Biochemist: The target is a DUF336 family protein from Gluconobacter, and the binder is a 93-residue minibinder.
Target sequence: MILGAGVIPQVVQAEEASFPPLSLSQARRLAQAAEKRAASNQTSIVVTVVDPSGQPILVERMAGAQLASIDLSQRKAVSAVFYKRPSAAFEAALSGGKMAVLALPHAMPAGGGVPIFRNTQLVGGIGVSGGNNAQDADAANTAVGALK
Starting binder: DNQKEIDLLFKIFDFLKANRKDFSAEQKKVFKAIEEEMKDLEKAIKAAEKSGGGFDEDEDFGFFLVYEALLVIMDEVFGKDFTDKFKKEVKAQ

Predicted structure:
């Protein structure tokens, strides 16, 4: 189609929408929701919330949460953002005999790590440790589902 | 598309298989597990080609695990710069 008078086709450049990483306020809401869910299951957890690079925004330890959960919650959160998938997926793969999981750096094959997206953009992640792996995953998923 | 990713996977696999002598004992154990997983993946690829469909969620994750594990071995044995050049060369073909 040839250009006519008064109408000129142009290349439209749309600015791609981008979202900031999770704020400290959002991290606090995530941690509170995870802790509430853990408390309802009579478990004491550590919650780690990280930005998309895996750096911590917030670490909260409930009274009674074991010391090992501090590092474990951080590893689960990092796994989630590095691989953009729940750490539970690596647990399921390893339990199913896919030993290649053990070669993946920062993959944490224990449920409780969940990435957080806004649309398709990674904005951070959450890691929960202190219950069993299913309880930790449940608390993390509940927290992500409650975030608006 | 999927065919380019599949082609890259097999070229990485074949290259690493030919260079197995350079692996550590741990890397050899991982590579054996990958070889078994490759058999399942080949079946999934053939089924997808016949049906005209894609991978299901479990098959996609299996592909991802194998691909990433192969890249880790290549990085450890030959270095990241080598791996990056290898991937670029295969994609340019």
């Amino acid at each position: 189609m040839i250009l006519g008078a008064g109408v000129i086709p142009q290349v439209v450049q749309a600015e791609e929408a981008s979202f900031p990483p999770l704020s400290l306020s959002q991290a606090r809401r995530l941690a509170q929701a995870a802790e509430k869910r853990a408390a309802s299951n009579q478990t004491s957890i550590v919650v780690t919330v990280v930005d998309p690079s895996g750096q911590p925004i917030l670490v909260e330890r409930m009274a009674g949460a074991q010391l090992a959960s501090i590092d474990l919650s951080q590893r689960k959160a990092v796994s989630a953002v590095f691989y953009k998938r729940p750490s539970a997926a690596f647990e399921a793969a390893l339990s199913g005999g896919k030993m290649a999981v053990l070669a993946l750096p920062h993959a944490m094959p224990a449920g409780g790590g969940v990435p957080i997206f806004r649309n398709t953009q990674l904005v951070g992640g959450i890691g929960v440790s202190g219950g069993n792996n299913a309880q930790d995953a449940d608390a993390a998923n509940t927290a992500v589902g409650a975030l608006k | 598309d999927n065919q380019k990713e599949i082609d890259l996977l097999f070229k990485i696999f074949d290259f690493l298989k030919a260079n197995r002598k350079d692996f550590s004992a741990e890397q050899k154990k991982v590579f054996k597990a990958i070889e078994e997983e490759m058999k399942d993946l080949e079946k999934a690829i053939k089924a997808a080609e016949k049906s005209g469909g894609g991978f299901d969620e479990d098959e996609d994750f299996g592909f991802f695990l194998v691909y990433e594990a192969l890249l880790v071995i290549m990085d450890e044995v030959f270095g990241k710069d080598f791996t990056d050049k290898f991937k670029k060369e295969v994609k340019a073909q």
The structures we discuss, and every verdict on binding, are computed predictions, not measurements. The first design carries F64I and A69S, both in the binder's helix 3. Is it a better binder than the parent, here the starting design?

Structural biologist: The parent has no reliably predicted placement on the target, so I can't say what F64 or A69 touches. As for the verdict, no: it's predicted to be the poorer binder, and the starting design stays the parent. The new version has no trustworthy placement either, so the contacts don't explain the drop.

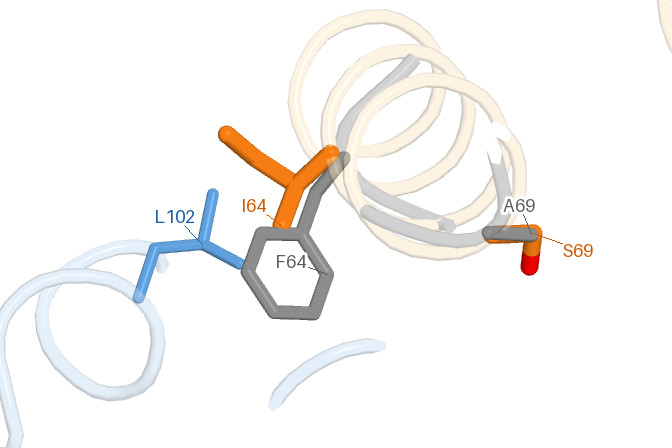
F64I and A69S, with the old side chains in gray, the new ones in orange and the target's L102 in blue; the old binder is laid onto the new pose. These views use one predicted model apiece and draw its polar contacts as dashes; a bond that most other predictions lack is treated as absent in the text.

Biochemist: Next, I34V in helix 2 with F61Y in helix 3. One trims a methylene, the other adds a hydroxyl to an aromatic ring. Should I worry that they wreck binding?

Structural biologist: The old contacts are still unknown. Yes, some worry is fair: binding is predicted to worsen, and the parent is unchanged. No dependable pose comes out of this one, so the cause stays open.

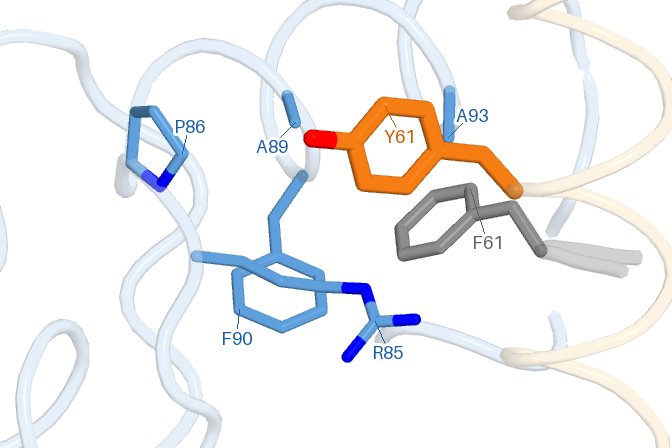
F61Y, shown with the target's R85, P86, A89, F90 and A93.

Biochemist: Then L65M and V72L, two swaps between greasy side chains in helix 3, again from a parent with no dependable contacts. Would they compromise the binder's hold?

Structural biologist: Yes, the hold is predicted to weaken, so the starting design remains the parent. Once more there is no reliable pose to say why.

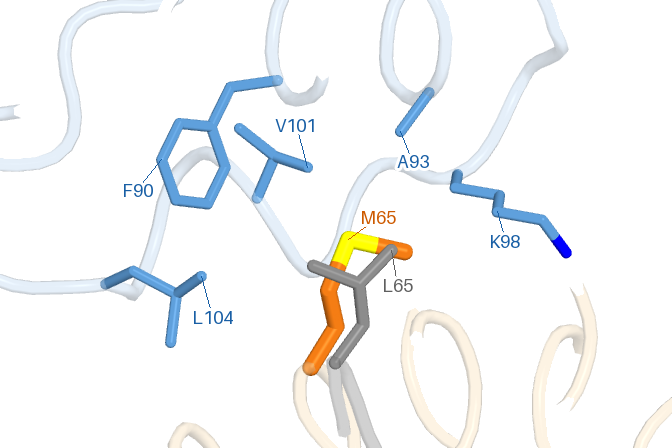
L65M, shown with the target's F90, A93, K98, V101 and L104.

Biochemist: Now D1S and N2M at the binder's N-terminal end, plus A69Q in helix 3. That puts a long polar side chain where a small alanine was, and the alanine's contacts are unknown. Would you expect binding to rise or fall?

Structural biologist: Rise, by prediction, and this design becomes the parent. It now has contacts we can read: Q69 lies against the target's A100 and L104 and hydrogen-bonds to the backbone of V101. S1 and M2 make no steady contact with the target. Q69 is therefore the likelier contributor, though the three mutations were never separated.

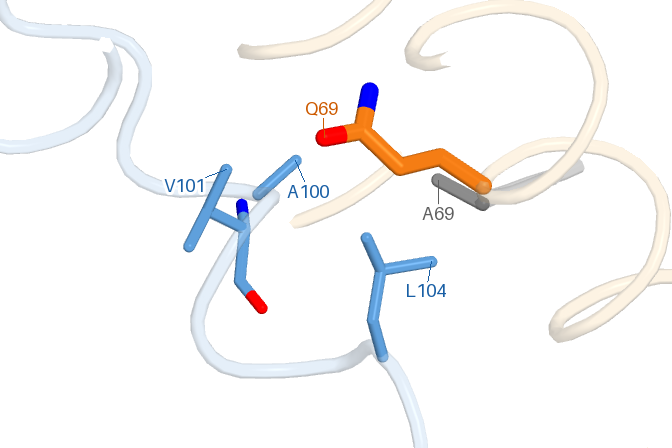
A69Q, shown with the target's A100, V101 and L104.

Biochemist: The next design takes that glutamine away again, with Q69A, and adds F61M. In the parent, F61 sits against the target's R85, A89 and F90, and Q69 has the contacts you just described. Up, down or flat?

Structural biologist: Up, by prediction, and it's carried forward. A69 only grazes A100, A103 and L104, while M61 rests on A89, F90 and A93. The whole binder also shifts on the target. E37 in helix 2 now hydrogen-bonds to the backbone of M99 and A100, and D58 in helix 3 forms a salt bridge with K98. Those new polar contacts may more than repay the lost glutamine, but we can't divide the credit between the two mutations.

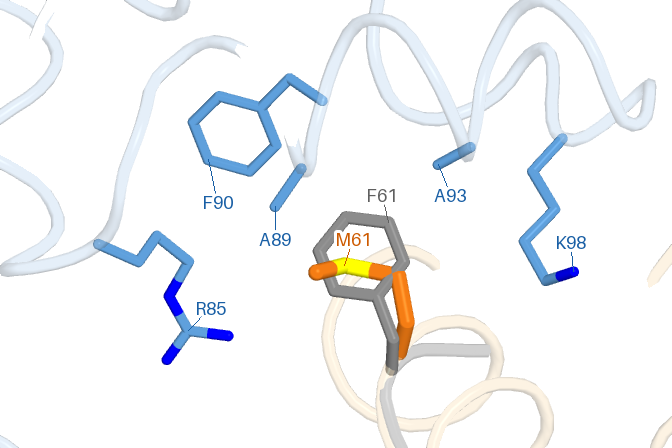
F61M, shown with the target's R85, A89, F90, A93 and K98; the old binder is laid onto the new pose.

Biochemist: L65I comes alone. L65, in helix 3, touches the target's F90, K98 and V101. Leucine and isoleucine are isomers, so does the binder engage the target more strongly?

Structural biologist: Much more strongly, according to the prediction, and L65I joins the parent. I65 keeps all three contacts and adds A100 and L104, while M61 also reaches R85. Moving the branch closer to the backbone probably suits this greasy patch better. As a single mutation, it gets the credit.

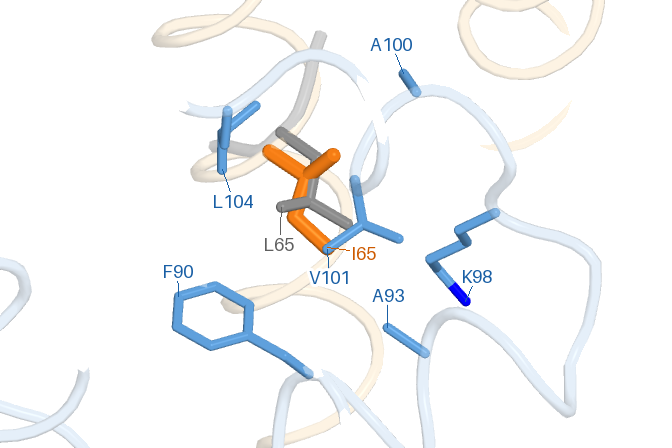
L65I, shown with the target's F90, A93, K98, A100, V101 and L104.

Biochemist: From that parent, G62N and F64V, both in helix 3. G62 just brushes the target's K98, and F64 covers Y83, R85 and F90. Is this the better binder?

Structural biologist: No, it's predicted to be far poorer, and the parent stays. V64 keeps only Y83, and N62 still just brushes K98. The salt bridge from D58 to K98 disappears, though D40 forms one with K98 and E68 moves onto Y83. Valine is probably too small to replace the phenylalanine ring, but G62N came along with it.

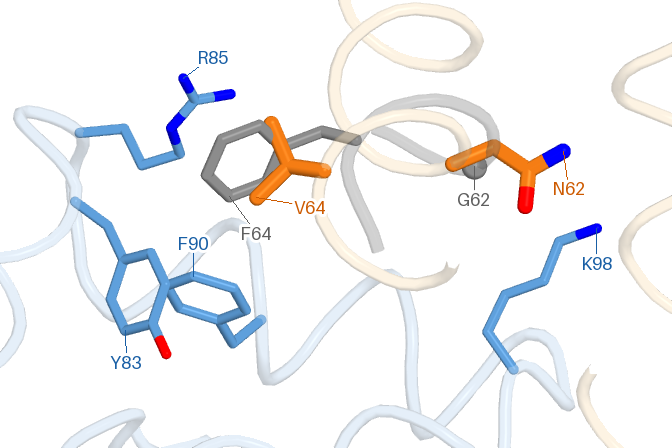
F64V and G62N, shown with the target's Y83, R85, F90 and K98.

Biochemist: Four together now: E37D in helix 2, and D58E, F64M and I65P in helix 3. E37 touches K98 and hydrogen-bonds to the backbone of M99 and A100, D58 is salt-bridged to K98, F64 covers Y83, R85 and F90, and I65 sits among F90, K98, A100, V101 and L104. Does that combination wreck binding?

Structural biologist: It's predicted to, badly, and the parent holds. The binder loses its dependable placement altogether. Proline tends to break helices, so I65P is a plausible culprit, but four changes at four contact positions can't be untangled.

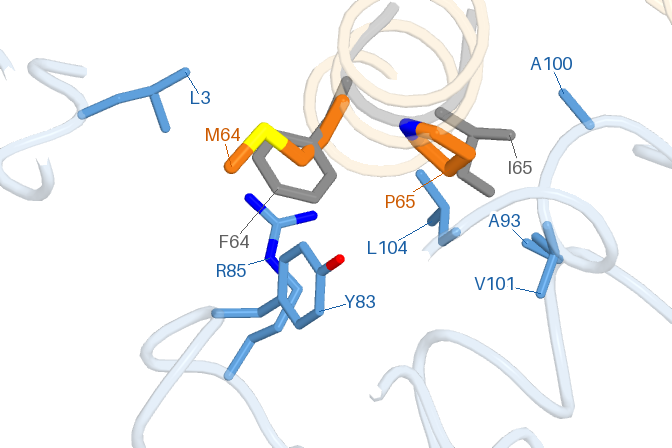
I65P and F64M, shown with the target's L3, Y83, R85, A93, A100, V101 and L104.

Biochemist: Here D58E returns with F64H and I65K, all in helix 3. The old residues have the contacts we just went through. Is the hold compromised?

Structural biologist: Very likely, and by a wide margin; the parent is kept. Again no reliable pose survives. A charged lysine is probably a poor fit for the mostly greasy surroundings of I65, and K98 is positive too. The other two mutations may share the blame.

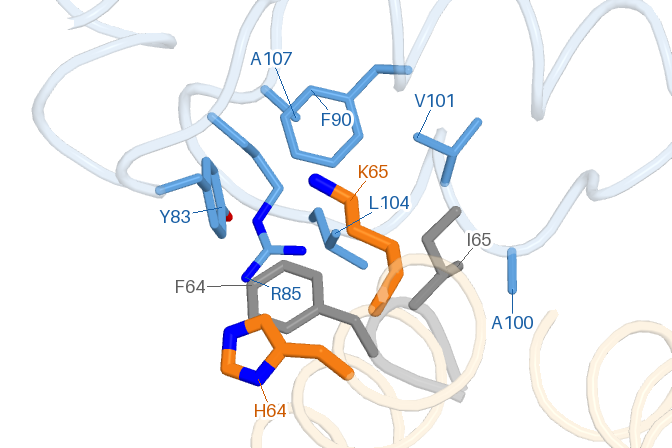
I65K and F64H, shown with the target's Y83, R85, F90, A100, V101, L104 and A107; the variant is laid onto the earlier design's pose.

Biochemist: Next, A33L and E37S in helix 2 with E68Y and V72A in helix 3. A33 lightly touches the target's M99 and A100, E37 is as before, E68 rests on L104, and V72 on P105. Would binding rise or fall?

Structural biologist: Fall, by prediction, so the parent stays. S37 merely grazes M99 and A100, and its hydrogen bonds are gone. L33 touches only M99, and lightly. Y68 leaves L104 for Y83, A72 stays on P105, and M61 loses R85. Serine is probably too short to do glutamate's job, though the other three mutations cloud that reading.

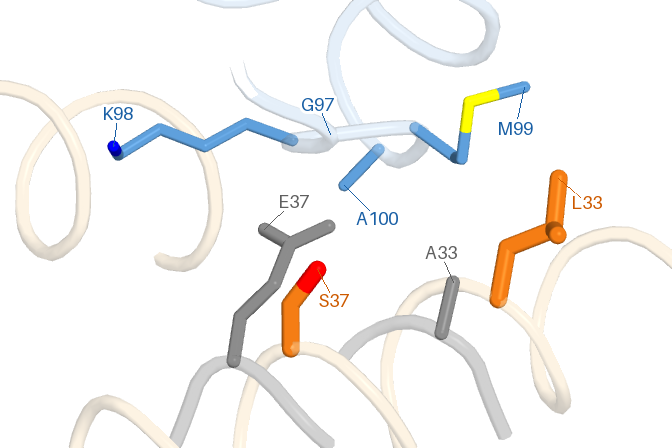
E37S and A33L, shown with the target's G97, K98, M99 and A100.

Biochemist: Two tyrosines in helix 3: M61Y and F64Y. M61 lies on R85, A89 and F90, and F64 on Y83, R85 and F90. Up, down or flat?

Structural biologist: Down, steeply, by prediction, and neither is kept. The pose is no longer dependable, so there are no new contacts to read. Perhaps the added hydroxyls sit badly in a greasy contact, but that's only a guess.

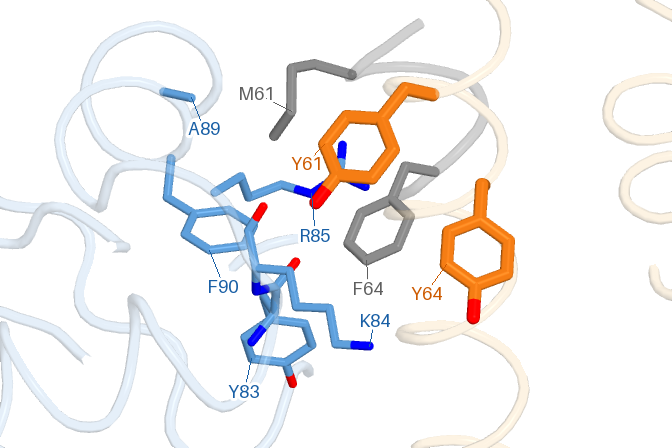
M61Y and F64Y, shown with the target's Y83, K84, R85, A89 and F90; the variant is laid onto the earlier design's pose.

Biochemist: V30I in helix 2 now joins G62L, E68K and V72P in helix 3. V30 sits on the target's A103, G62 brushes K98, E68 rests on L104 and V72 on P105. Does this engage the target more strongly?

Structural biologist: No, far less strongly, by prediction, and the parent is unchanged. The reliable placement is lost. A proline within helix 3 is the plainest suspect, but the other three can't be cleared.

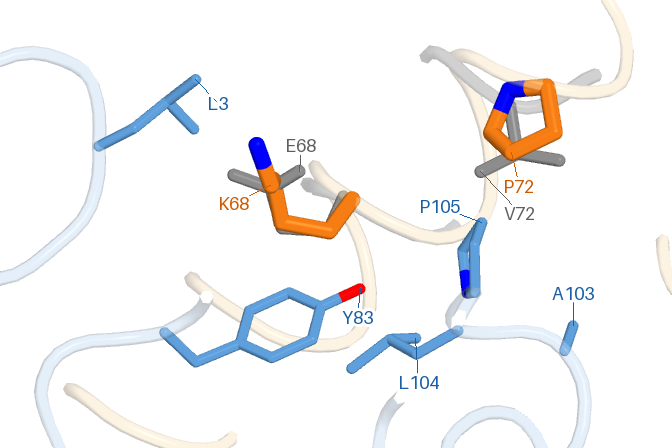
E68K and V72P, shown with the target's L3, Y83, A103, L104 and P105.

Biochemist: V30I reappears, this time with A33I, also in helix 2, plus D22K in helix 1 and K91E in helix 4. V30 rests on A103, A33 lightly touches M99 and A100, and D22 and K91 make no steady contact. A better binder than the parent?

Structural biologist: Yes, it's the better one by prediction, and it becomes the parent. I33 now sits firmly against M99 and A100, and I30 stays on A103. K22 and E91 still make no steady contact. The extra greasy bulk at 33 probably helps, but the four mutations weren't tested apart.

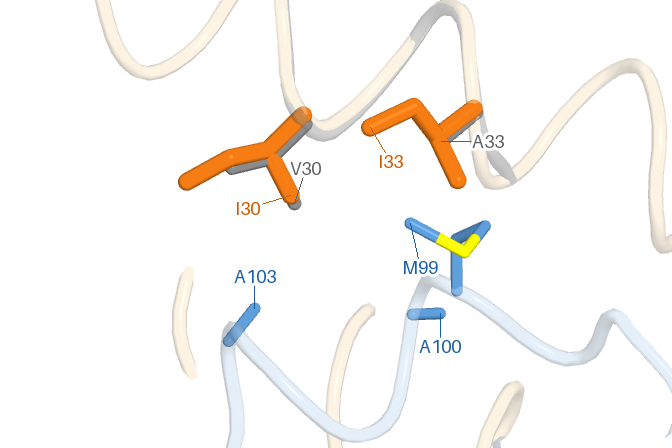
A33I and V30I, shown with the target's M99, A100 and A103; the old binder is laid onto the new pose.

Biochemist: Next, M2R in helix 1 with D58E, D60E and F64L in helix 3. M2 and D60 make no steady contact, D58 is salt-bridged to K98, and F64 covers Y83, R85 and F90. Should I be worried?

Structural biologist: Yes, binding is predicted to worsen greatly, and the parent stays. L64 keeps R85 and F90 but loses Y83, which E68 now touches. E58 only brushes K98, while R2 and E60 make no steady contact. Losing both the aromatic ring and the salt bridge probably hurts, in shares we can't assign.

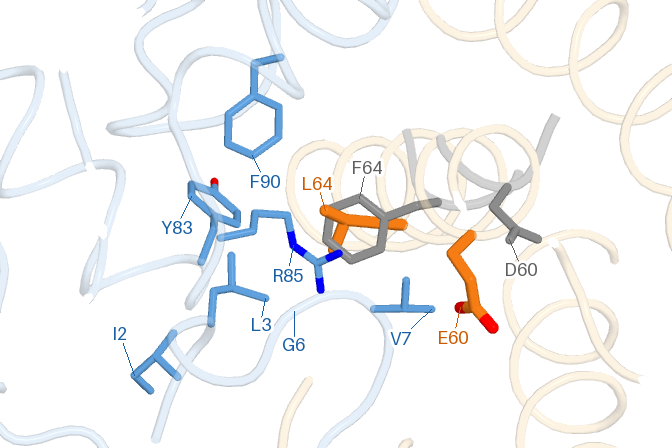
F64L and D60E, shown with the target's I2, L3, G6, V7, Y83, R85 and F90.

Biochemist: E37F comes by itself in helix 2. E37 touches K98 and A100 and hydrogen-bonds to the backbone of M99 and A100. Would the phenylalanine compromise the hold?

Structural biologist: Yes, severely, by prediction, so the parent is kept. No dependable pose remains. Phenylalanine has neither the charge nor the hydrogen-bonding groups of glutamate, which is the likely reason. With nothing else changed, the loss belongs to this mutation.

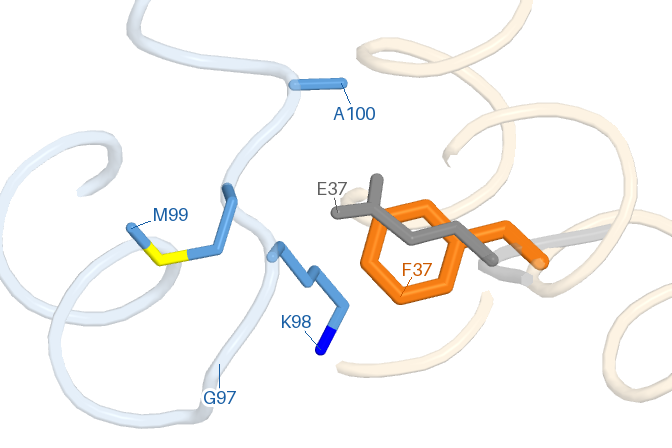
E37F, shown with the target's G97, K98, M99 and A100.

Biochemist: So which design is the overall best?

Structural biologist: The one that brought in V30I and A33I along with D22K and K91E. It's predicted to bind far better than the starting design, with a confidently predicted interface.
Final binder: SMQKEIDLLFKIFDFLKANRKKFSAEQKKIFKIIEEEMKDLEKAIKAAEKSGGGFDEDEDMGFFIVYEALLVIMDEVFGKDFTDKFKKEVEAQ

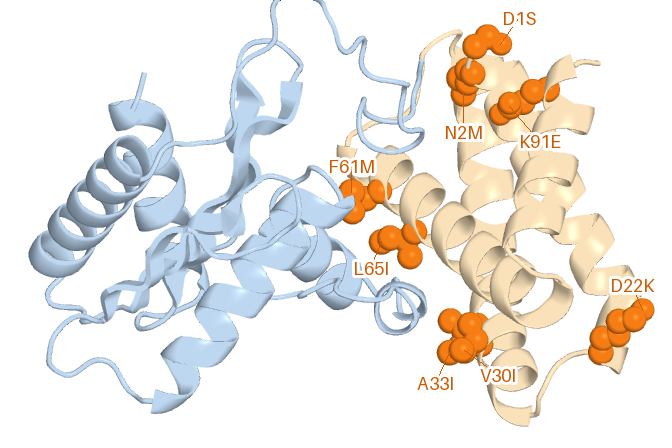
The whole final complex, with the target in pale blue, the binder in pale orange and the side chains that differ from the start as orange spheres.

Biochemist: What does this target want from a binder?

Structural biologist: The predictions favor two binder helices, 2 and 3, against a largely greasy surface with a few polar anchor points.

The firmest lessons come from the single mutations. Position 65 favors isoleucine over leucine, among the target's K98, A100, V101 and L104. Position 37 favors glutamate, which reaches the backbone of M99 and A100; phenylalanine fails there, and aspartate and serine appear only in losing combinations.

The rest is less certain, because mutations came together. Position 64 seems to want phenylalanine against Y83, R85 and F90: every replacement tried sits in a losing design. Position 61 accepts methionine beside R85, A89 and F90, while tyrosine lost both times. D58 appears worth keeping for its salt bridge with K98, since each design with glutamate there did worse. In helix 2, isoleucine at 33 looks good against M99 and A100, and isoleucine at 30 is tolerated beside A103. In helix 3, E68 on L104 and V72 on P105 are best left alone on present evidence. Position 69 is unsettled: glutamine and alanine each appear in an improved design.

As for what to avoid, the predictions speak against shrinking the ring at 64 or removing the glutamate at 37. They also give reason for caution about proline within helix 3 and a positive charge at 65.